# Tuning a nanobody against a Nudix hydrolase domain protein

The target is a Nudix hydrolase domain-containing protein from Candidatus Kaiserbacteria: MMFYTLGFIFDPTMERIVLMEKQRPVWQRGKLNGVGGKLEKGETGVACMVRETREECGINSEESAWTHIAVMTGGDWRVDVFGHIAKKAQPIVCAREDEGKVDWYEIAAIPENALSNVPWLVHLAKDKLRNKKFHQCEIVYSQ

The binder starts as this nanobody (VHH): EVQLVESGGGVVQPGGSLRLSCVASRILDDKSIMAWYRQTPGNQRDWLATILGEGDTAYADSVKGRFTVSRDNAKNTVYLQMNSLRPEDTALYYCRDLSYDYWGQGTLVTVSS

Backbone model:
Amino acid sequence: MMFYTLGFIFDPTMERIVLMEKQRPVWQRGKLNGVGGKLEKGETGVACMVRETREECGINSEESAWTHIAVMTGGDWRVDVFGHIAKKAQPIVCAREDEGKVDWYEIAAIPENALSNVPWLVHLAKDKLRNKKFHQCEIVYSQ
Amino acid sequence: EVQLVESGGGVVQPGGSLRLSCVASRILDDKSIMAWYRQTPGNQRDWLATILGEGDTAYADSVKGRFTVSRDNAKNTVYLQMNSLRPEDTALYYCRDLSYDYWGQGTLVTVSS
Repeated sequence: MMFYTLGFIFDPTMERIVLMEKQRPVWQRGKLNGVGGKLEKGETGVACMVRETREECGINSEESAWTHIAVMTGGDWRVDVFGHIAKKAQPIVCAREDEGKVDWYEIAAIPENALSNVPWLVHLAKDKLRNKKFHQCEIVYSQ
Repeated sequence: EVQLVESGGGVVQPGGSLRLSCVASRILDDKSIMAWYRQTPGNQRDWLATILGEGDTAYADSVKGRFTVSRDNAKNTVYLQMNSLRPEDTALYYCRDLSYDYWGQGTLVTVSS
């Protein structure tokens, strides 16, 4: 079982979001996705999210500032999806160029090269962060 | 439906202060996300400040250090304390409930000598 995190970081107006143009893995190359990565041994999902966000974006965050949004599962993989509202839309400092380029994107105009689930995951995360009335979201992929 | 009513606008001299209030028709709690915007004629609404859960705040650079957003959940009210006002702060000021995406009707602030 392979464990990953996926994070969506919103600006204080919740109209912009951090996305990465992926370099790895190959099937994602040139596509936009949220920030995140594979869990290290003994690491919690939220700890992984904090670490990956600092490494990929130069954004420091506390574990308590992340909200769990959803769990996505497939054959032998699991992705925990998280959301975060940054205190300011500061310039991105990408520390891991081999992972891809990170920038702010307008939620109303997410480019067509985003992965097909990104536009609706962004809105799901936004809704959870704004309302917090739903408790769980489980998304099961075949395979 | 959420209704938001802003108040506290008025005329003030440069360097002066005003405190705006926004009363919500719903119960506010520490998870409510509320924001202030302003608008001049012919322009889009400009974001000023957001109050997040657990009391975290965020500010636009143009008002940082001069404006302070706060919340009194017992009164279902969000405040914008505006200090060191300048003529360019003259605008219609709006409260926004980011949780439900509702806007108030606005309160006018005029800064003139």

The site combines target loop residues (Pro12 to Glu15, Lys87, Lys88 and Lys132) with Ile85 on a strand and Leu129 and Arg130 in a helix. The nanobody's framework Trp47 rests on Pro12 and Thr13. Its CDR2 lies across Pro12, Ile85 and Lys87, with Thr50 hydrogen-bonded to the Pro12 backbone, and its CDR3 reaches Glu15 and Arg130. Numbering is sequential along each chain, not by an antibody scheme.

All structures and binding effects here come from calculation, not experiment. Each design makes substitutions in the template, meaning the best nanobody so far, and is compared with it.

Design 1 makes Leu52Phe/Glu54Asp in CDR2, where Leu52 packs against the target's Ile85 and Glu54 has no lasting contact. Predicted affinity increases, and this becomes the template. Phe52 spreads over Pro12, Ile85 and Lys87, Asp54 forms a salt bridge with Lys87, and the nanobody's Lys31 no longer sits near the like charge of the target's Lys132. A broader nonpolar surface and a better-placed acid could both help, though their shares cannot be separated.

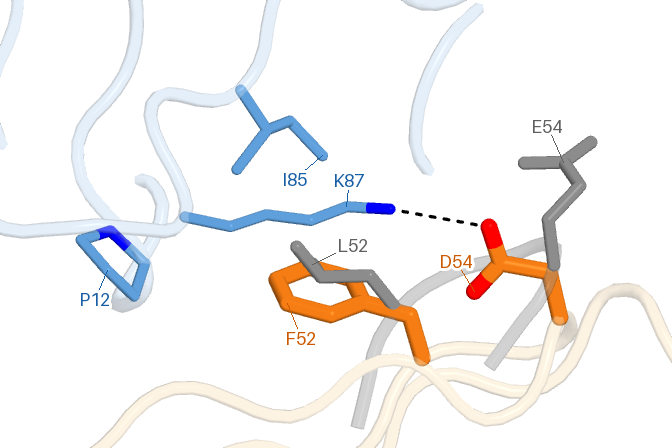
Leu52Phe/Glu54Asp beside Pro12, Ile85 and Lys87, with old side chains in gray, new ones in orange and target residues in blue. Here and below, any dashes link polar atoms that lie close in one sampled model; a bond that most other predictions lack is treated as absent in the text.

Design 2 tries Thr57Gln/Arg96His. Thr57 in CDR2 only grazes the target's Lys87, while Arg96 in CDR3 makes a salt bridge with Glu15. Computed binding goes down sharply, and no reliable binding arrangement emerges. Histidine is shorter than arginine and mostly uncharged, so a lost salt bridge is a plausible cause, although Gln57 may contribute.

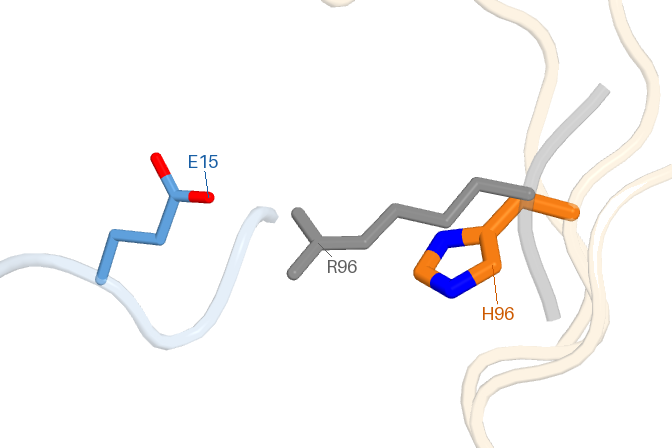
Arg96His shown with the target's Glu15.

Design 3 carries Lys31Asn/Thr57Asn. Lys31 in CDR1 brushes the target's Arg130, and Thr57 brushes Lys87. The pair outperforms the template in silico and is carried forward. Asn31 still hardly touches Arg130 and Asn57 has no regular partner, but the nanobody's Asp101 gains a salt bridge with Arg130. Removing a positive charge near this basic patch may allow that pairing, though neither substitution is tested alone.

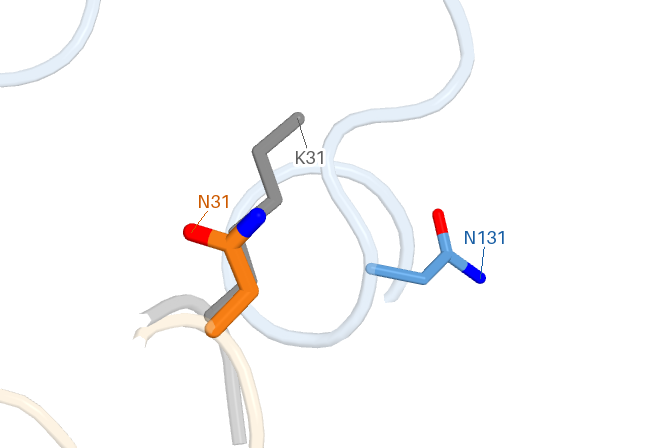
Lys31Asn shown with the target's Asn131.

Design 4 combines Phe52Gln/Ser99Asp. Phe52 now lies against the target's Ile85 and Lys87, and Ser99 in CDR3 hydrogen-bonds to the backbone of Arg130. Predicted affinity decreases steeply, leaving the complex unresolved. Glutamine gives up the ring's nonpolar surface, and a charged aspartate cannot donate a hydrogen bond to a backbone carbonyl as serine can. Either could be responsible.

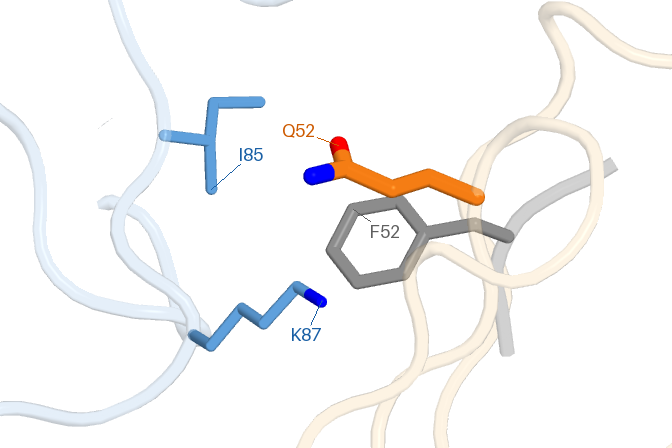
Phe52Gln beside the target's Ile85 and Lys87.

Design 5 introduces Asp56Leu/Tyr100Ile. Asp56 in CDR2 rests against the target's Lys87, and Tyr100 in CDR3 skims Lys133. It underperforms badly in silico, with no trustworthy placement on the target. Leucine removes a negative charge beside a lysine, which probably hurts, but Tyr100 might also support the shape of its loop.

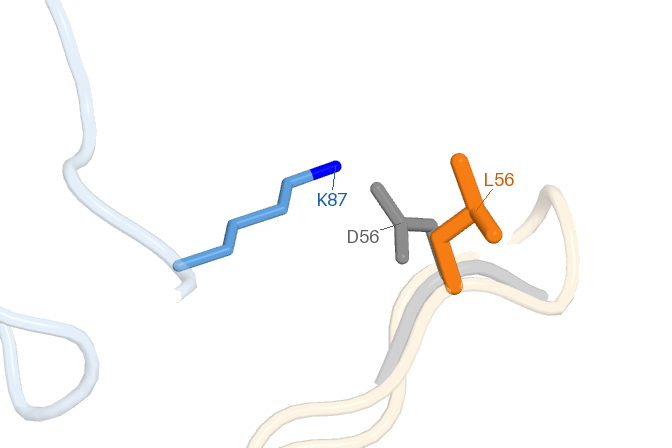
Asp56Leu, overlaid on the template's pose, next to the target's Lys87.

Design 6 has the single substitution Arg96Leu, at the salt bridge with the target's Glu15. Computed binding goes far down, and the nanobody no longer docks convincingly. With nothing else changed, the loss belongs to position 96. Leucine offers neither the reach nor the charge to meet Glu15, which suggests that this ion pair anchors the interface.

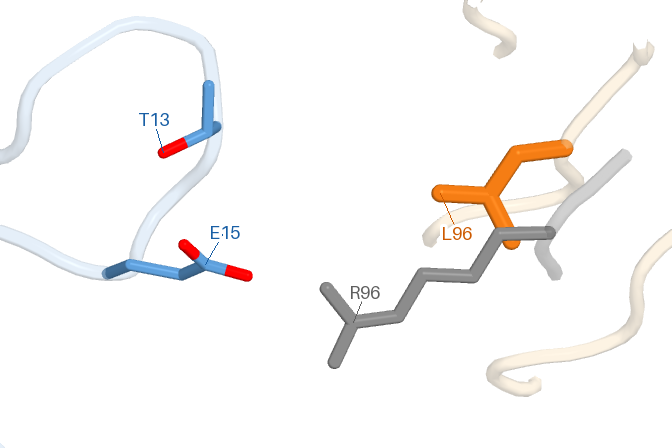
Arg96Leu with the target's Thr13 and Glu15.

Design 7 puts Leu98Tyr/Ser99Asp into CDR3. Leu98 hydrogen-bonds to the target's Arg130 through its own backbone, and Ser99 bonds to the Arg130 backbone. The result is a large decrease in predicted affinity, without a dependable model of the complex. Tyrosine could in principle keep a backbone bond, but its bulk may displace the loop. Asp99 is also suspect, as in design 4, though it again comes with another change.

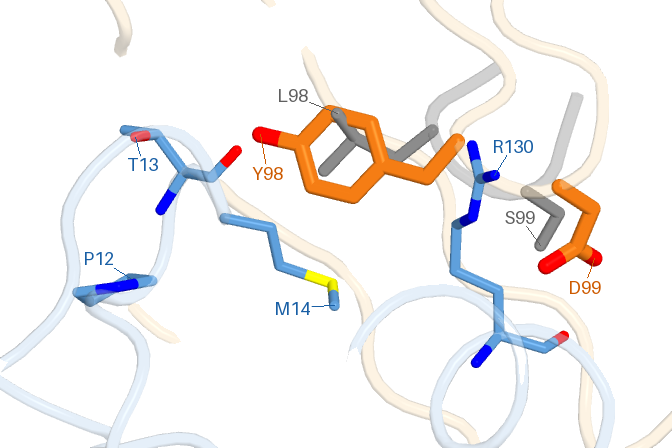
Leu98Tyr/Ser99Asp among the target's Pro12, Thr13, Met14 and Arg130.

Design 8 tests Phe52Glu/Asp56Glu. Both original residues lean on the target's Lys87, and Phe52 also covers Ile85. This variant falls well short of the template in silico, and its position on the target is uncertain. Extra negative charge near a lysine is apparently not enough. Glu52 would put a carboxylate against nonpolar Ile85, and the longer Glu56 may fit less well.

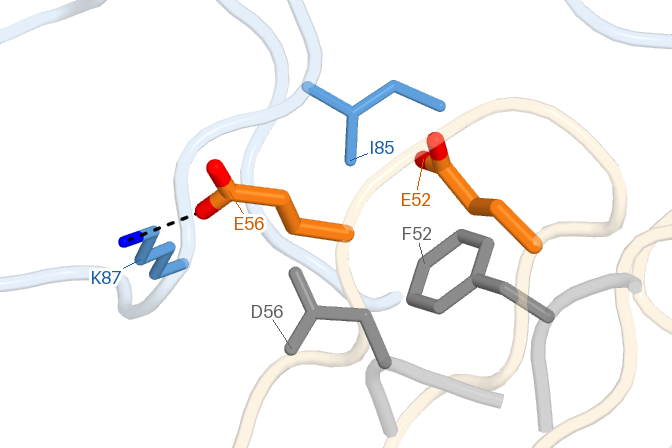
Phe52Glu/Asp56Glu near the target's Ile85 and Lys87.

Design 9 uses Arg96Tyr/Ser99Pro, replacing the salt-bridge partner of the target's Glu15 and a hydrogen-bond partner of the Arg130 backbone. Computed binding drops heavily, with no credible docking. Losing Arg96 could be sufficient, judging by design 6. Proline also lacks a hydrogen-bond donor and restricts the shape of the loop.

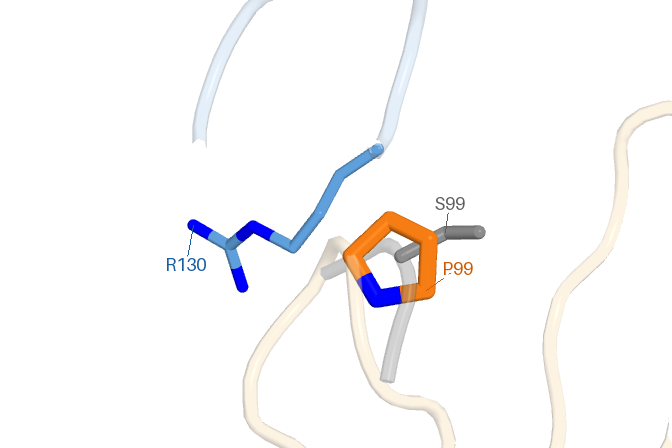
Ser99Pro, overlaid on the template's pose, with the target's Arg130.

Design 10 changes only Ser99Asn, where serine hydrogen-bonds to the backbone of the target's Arg130. Predicted affinity increases, making this the new template. Asn99 keeps that same bond, so the contacts alone do not explain the gain. Its neutral amide may simply reach the backbone with better geometry.

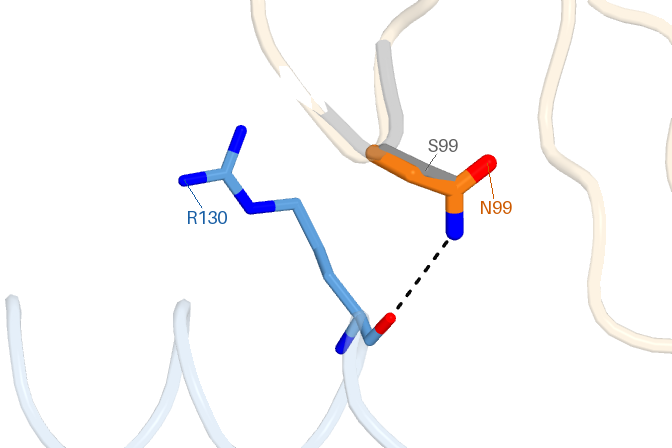
Ser99Asn next to the target's Arg130.

Design 11 pairs Ala58Met/Asn99Gln. Ala58 in CDR2 nestles against the target's Pro12 and Lys87, and Asn99 bonds to the Arg130 backbone. In silico it underperforms by a wide margin and yields no clear binding mode. Both side chains grow: methionine may crowd a space suited to a methyl group, and glutamine may overshoot the hydrogen bond.

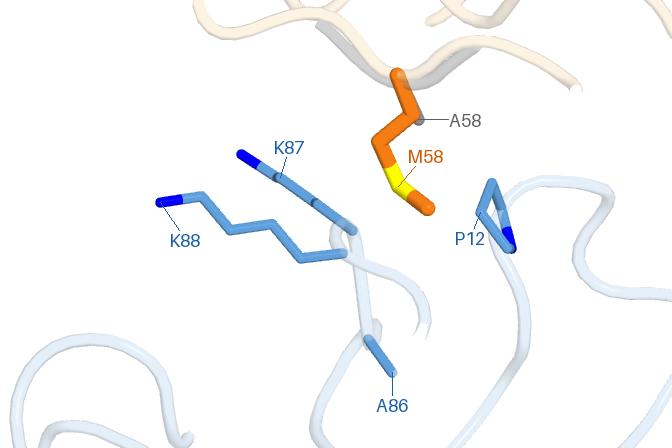
Ala58Met, overlaid on the template's pose, among the target's Pro12, Ala86, Lys87 and Lys88.

Design 12 makes Ile33Val/Asp56Leu. Ile33 in CDR1 lightly touches the target's Met14 and Leu129, and Asp56 sits against Lys87. Computed binding goes down a long way, and the complex cannot be modelled with confidence. Valine is the milder change and Leu56 also appears in design 5, so suspicion falls on losing the aspartate, although that is never isolated.

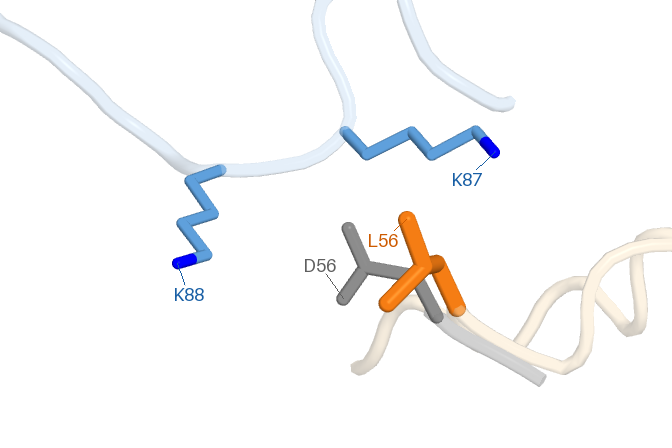
Asp56Leu, overlaid on the template's pose, with the target's Lys87 and Lys88.

Design 13 carries Arg96Ile/Asp101Ser in CDR3. Arg96 pairs with the target's Glu15, while Asp101 pairs with Arg130 but also lies near the like charge of Glu15. Predicted affinity decreases greatly, and no firm pose is found. Any relief from repulsion is probably outweighed by the lost salt bridges. Because replacing Arg96 is so costly alone, this says little about Asp101.

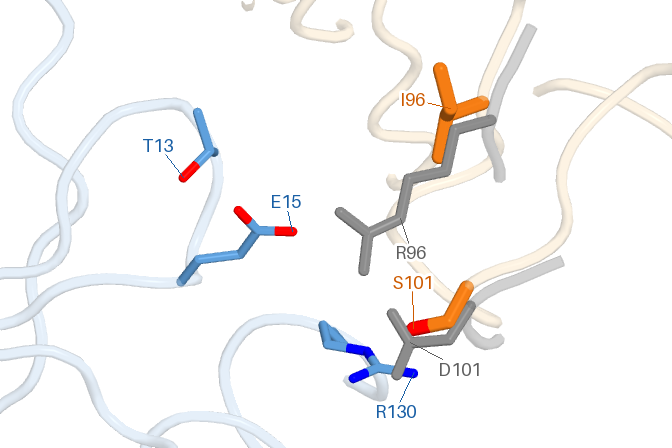
Arg96Ile/Asp101Ser with the target's Thr13, Glu15 and Arg130.

Design 14 tries Asn31Leu in CDR1, where the template's asparagine now packs against the target's Lys132. Computed binding goes down, so Asn31 stays. Leu31 packs against the same lysine, leaving no obvious explanation in the contacts. A neutral polar group may suit this charged edge better than a hydrophobic one.

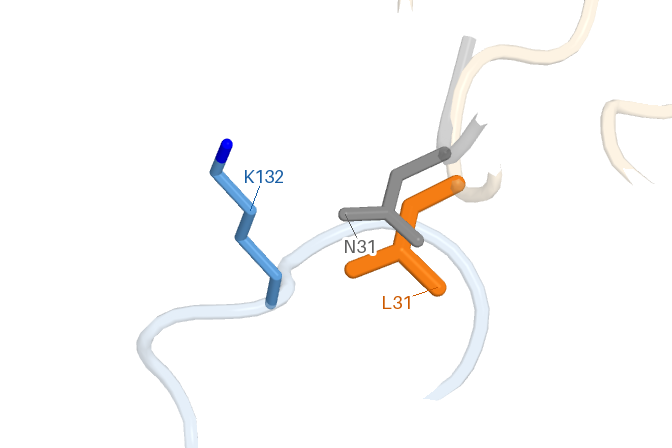
Asn31Leu beside the target's Lys132.

Design 15 introduces Ile33Arg/Asn57Thr. Ile33 makes glancing contact with the target's Met14 and Leu129, and Asn57 has no consistent partner. It strongly underperforms in silico, with no convincing bound structure. Thr57 is tolerated in earlier templates, so the likelier cause is a long, charged arginine pushed toward nonpolar target residues.

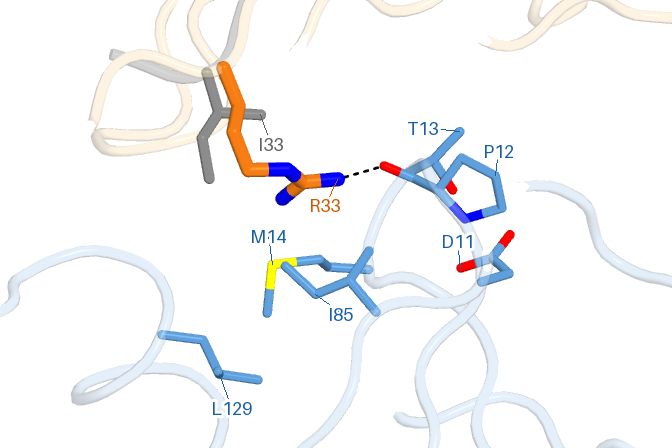
Ile33Arg surrounded by the target's Asp11, Pro12, Thr13, Met14, Ile85 and Leu129.

The best nanobody overall is design 10, which carries Lys31Asn/Leu52Phe/Glu54Asp/Thr57Asn/Ser99Asn. Its predicted affinity is far above that of the starting design, although confidence in the modelled interface is only moderate.

Its sequence is: EVQLVESGGGVVQPGGSLRLSCVASRILDDNSIMAWYRQTPGNQRDWLATIFGDGDNAYADSVKGRFTVSRDNAKNTVYLQMNSLRPEDTALYYCRDLNYDYWGQGTLVTVSS

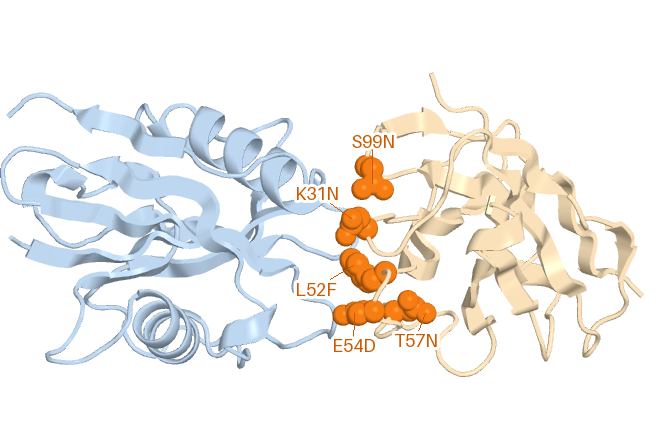
The whole final complex, with the target in pale blue, the nanobody in pale orange and side chains that differ from the start as orange spheres.

For this target, the predictions most clearly favor an arginine at nanobody position 96 to pair with the target's Glu15, since every design that replaces it does far worse. Around the target's Arg130, they favor a backbone hydrogen bond from Leu98, a short neutral hydrogen-bonding side chain at 99, preferably asparagine, and an aspartate at 101. Asparagine also suits position 31, beside the target's Lys132.

Over the target's Pro12, Ile85 and Lys87, the favored surface has an aromatic ring at 52, a small residue at 58 and aspartates at 54 and 56 near the lysine. Trp47 and Thr50 hold Pro12 in the final model, but are never varied.

The predictions argue against removing Arg96 or putting leucine at 31. Less certainly, because these substitutions come only in pairs, they also disfavor polar or charged residues at 52, leucine at 56, added bulk at 58 or 98, arginine at 33, and aspartate, proline or glutamine at 99.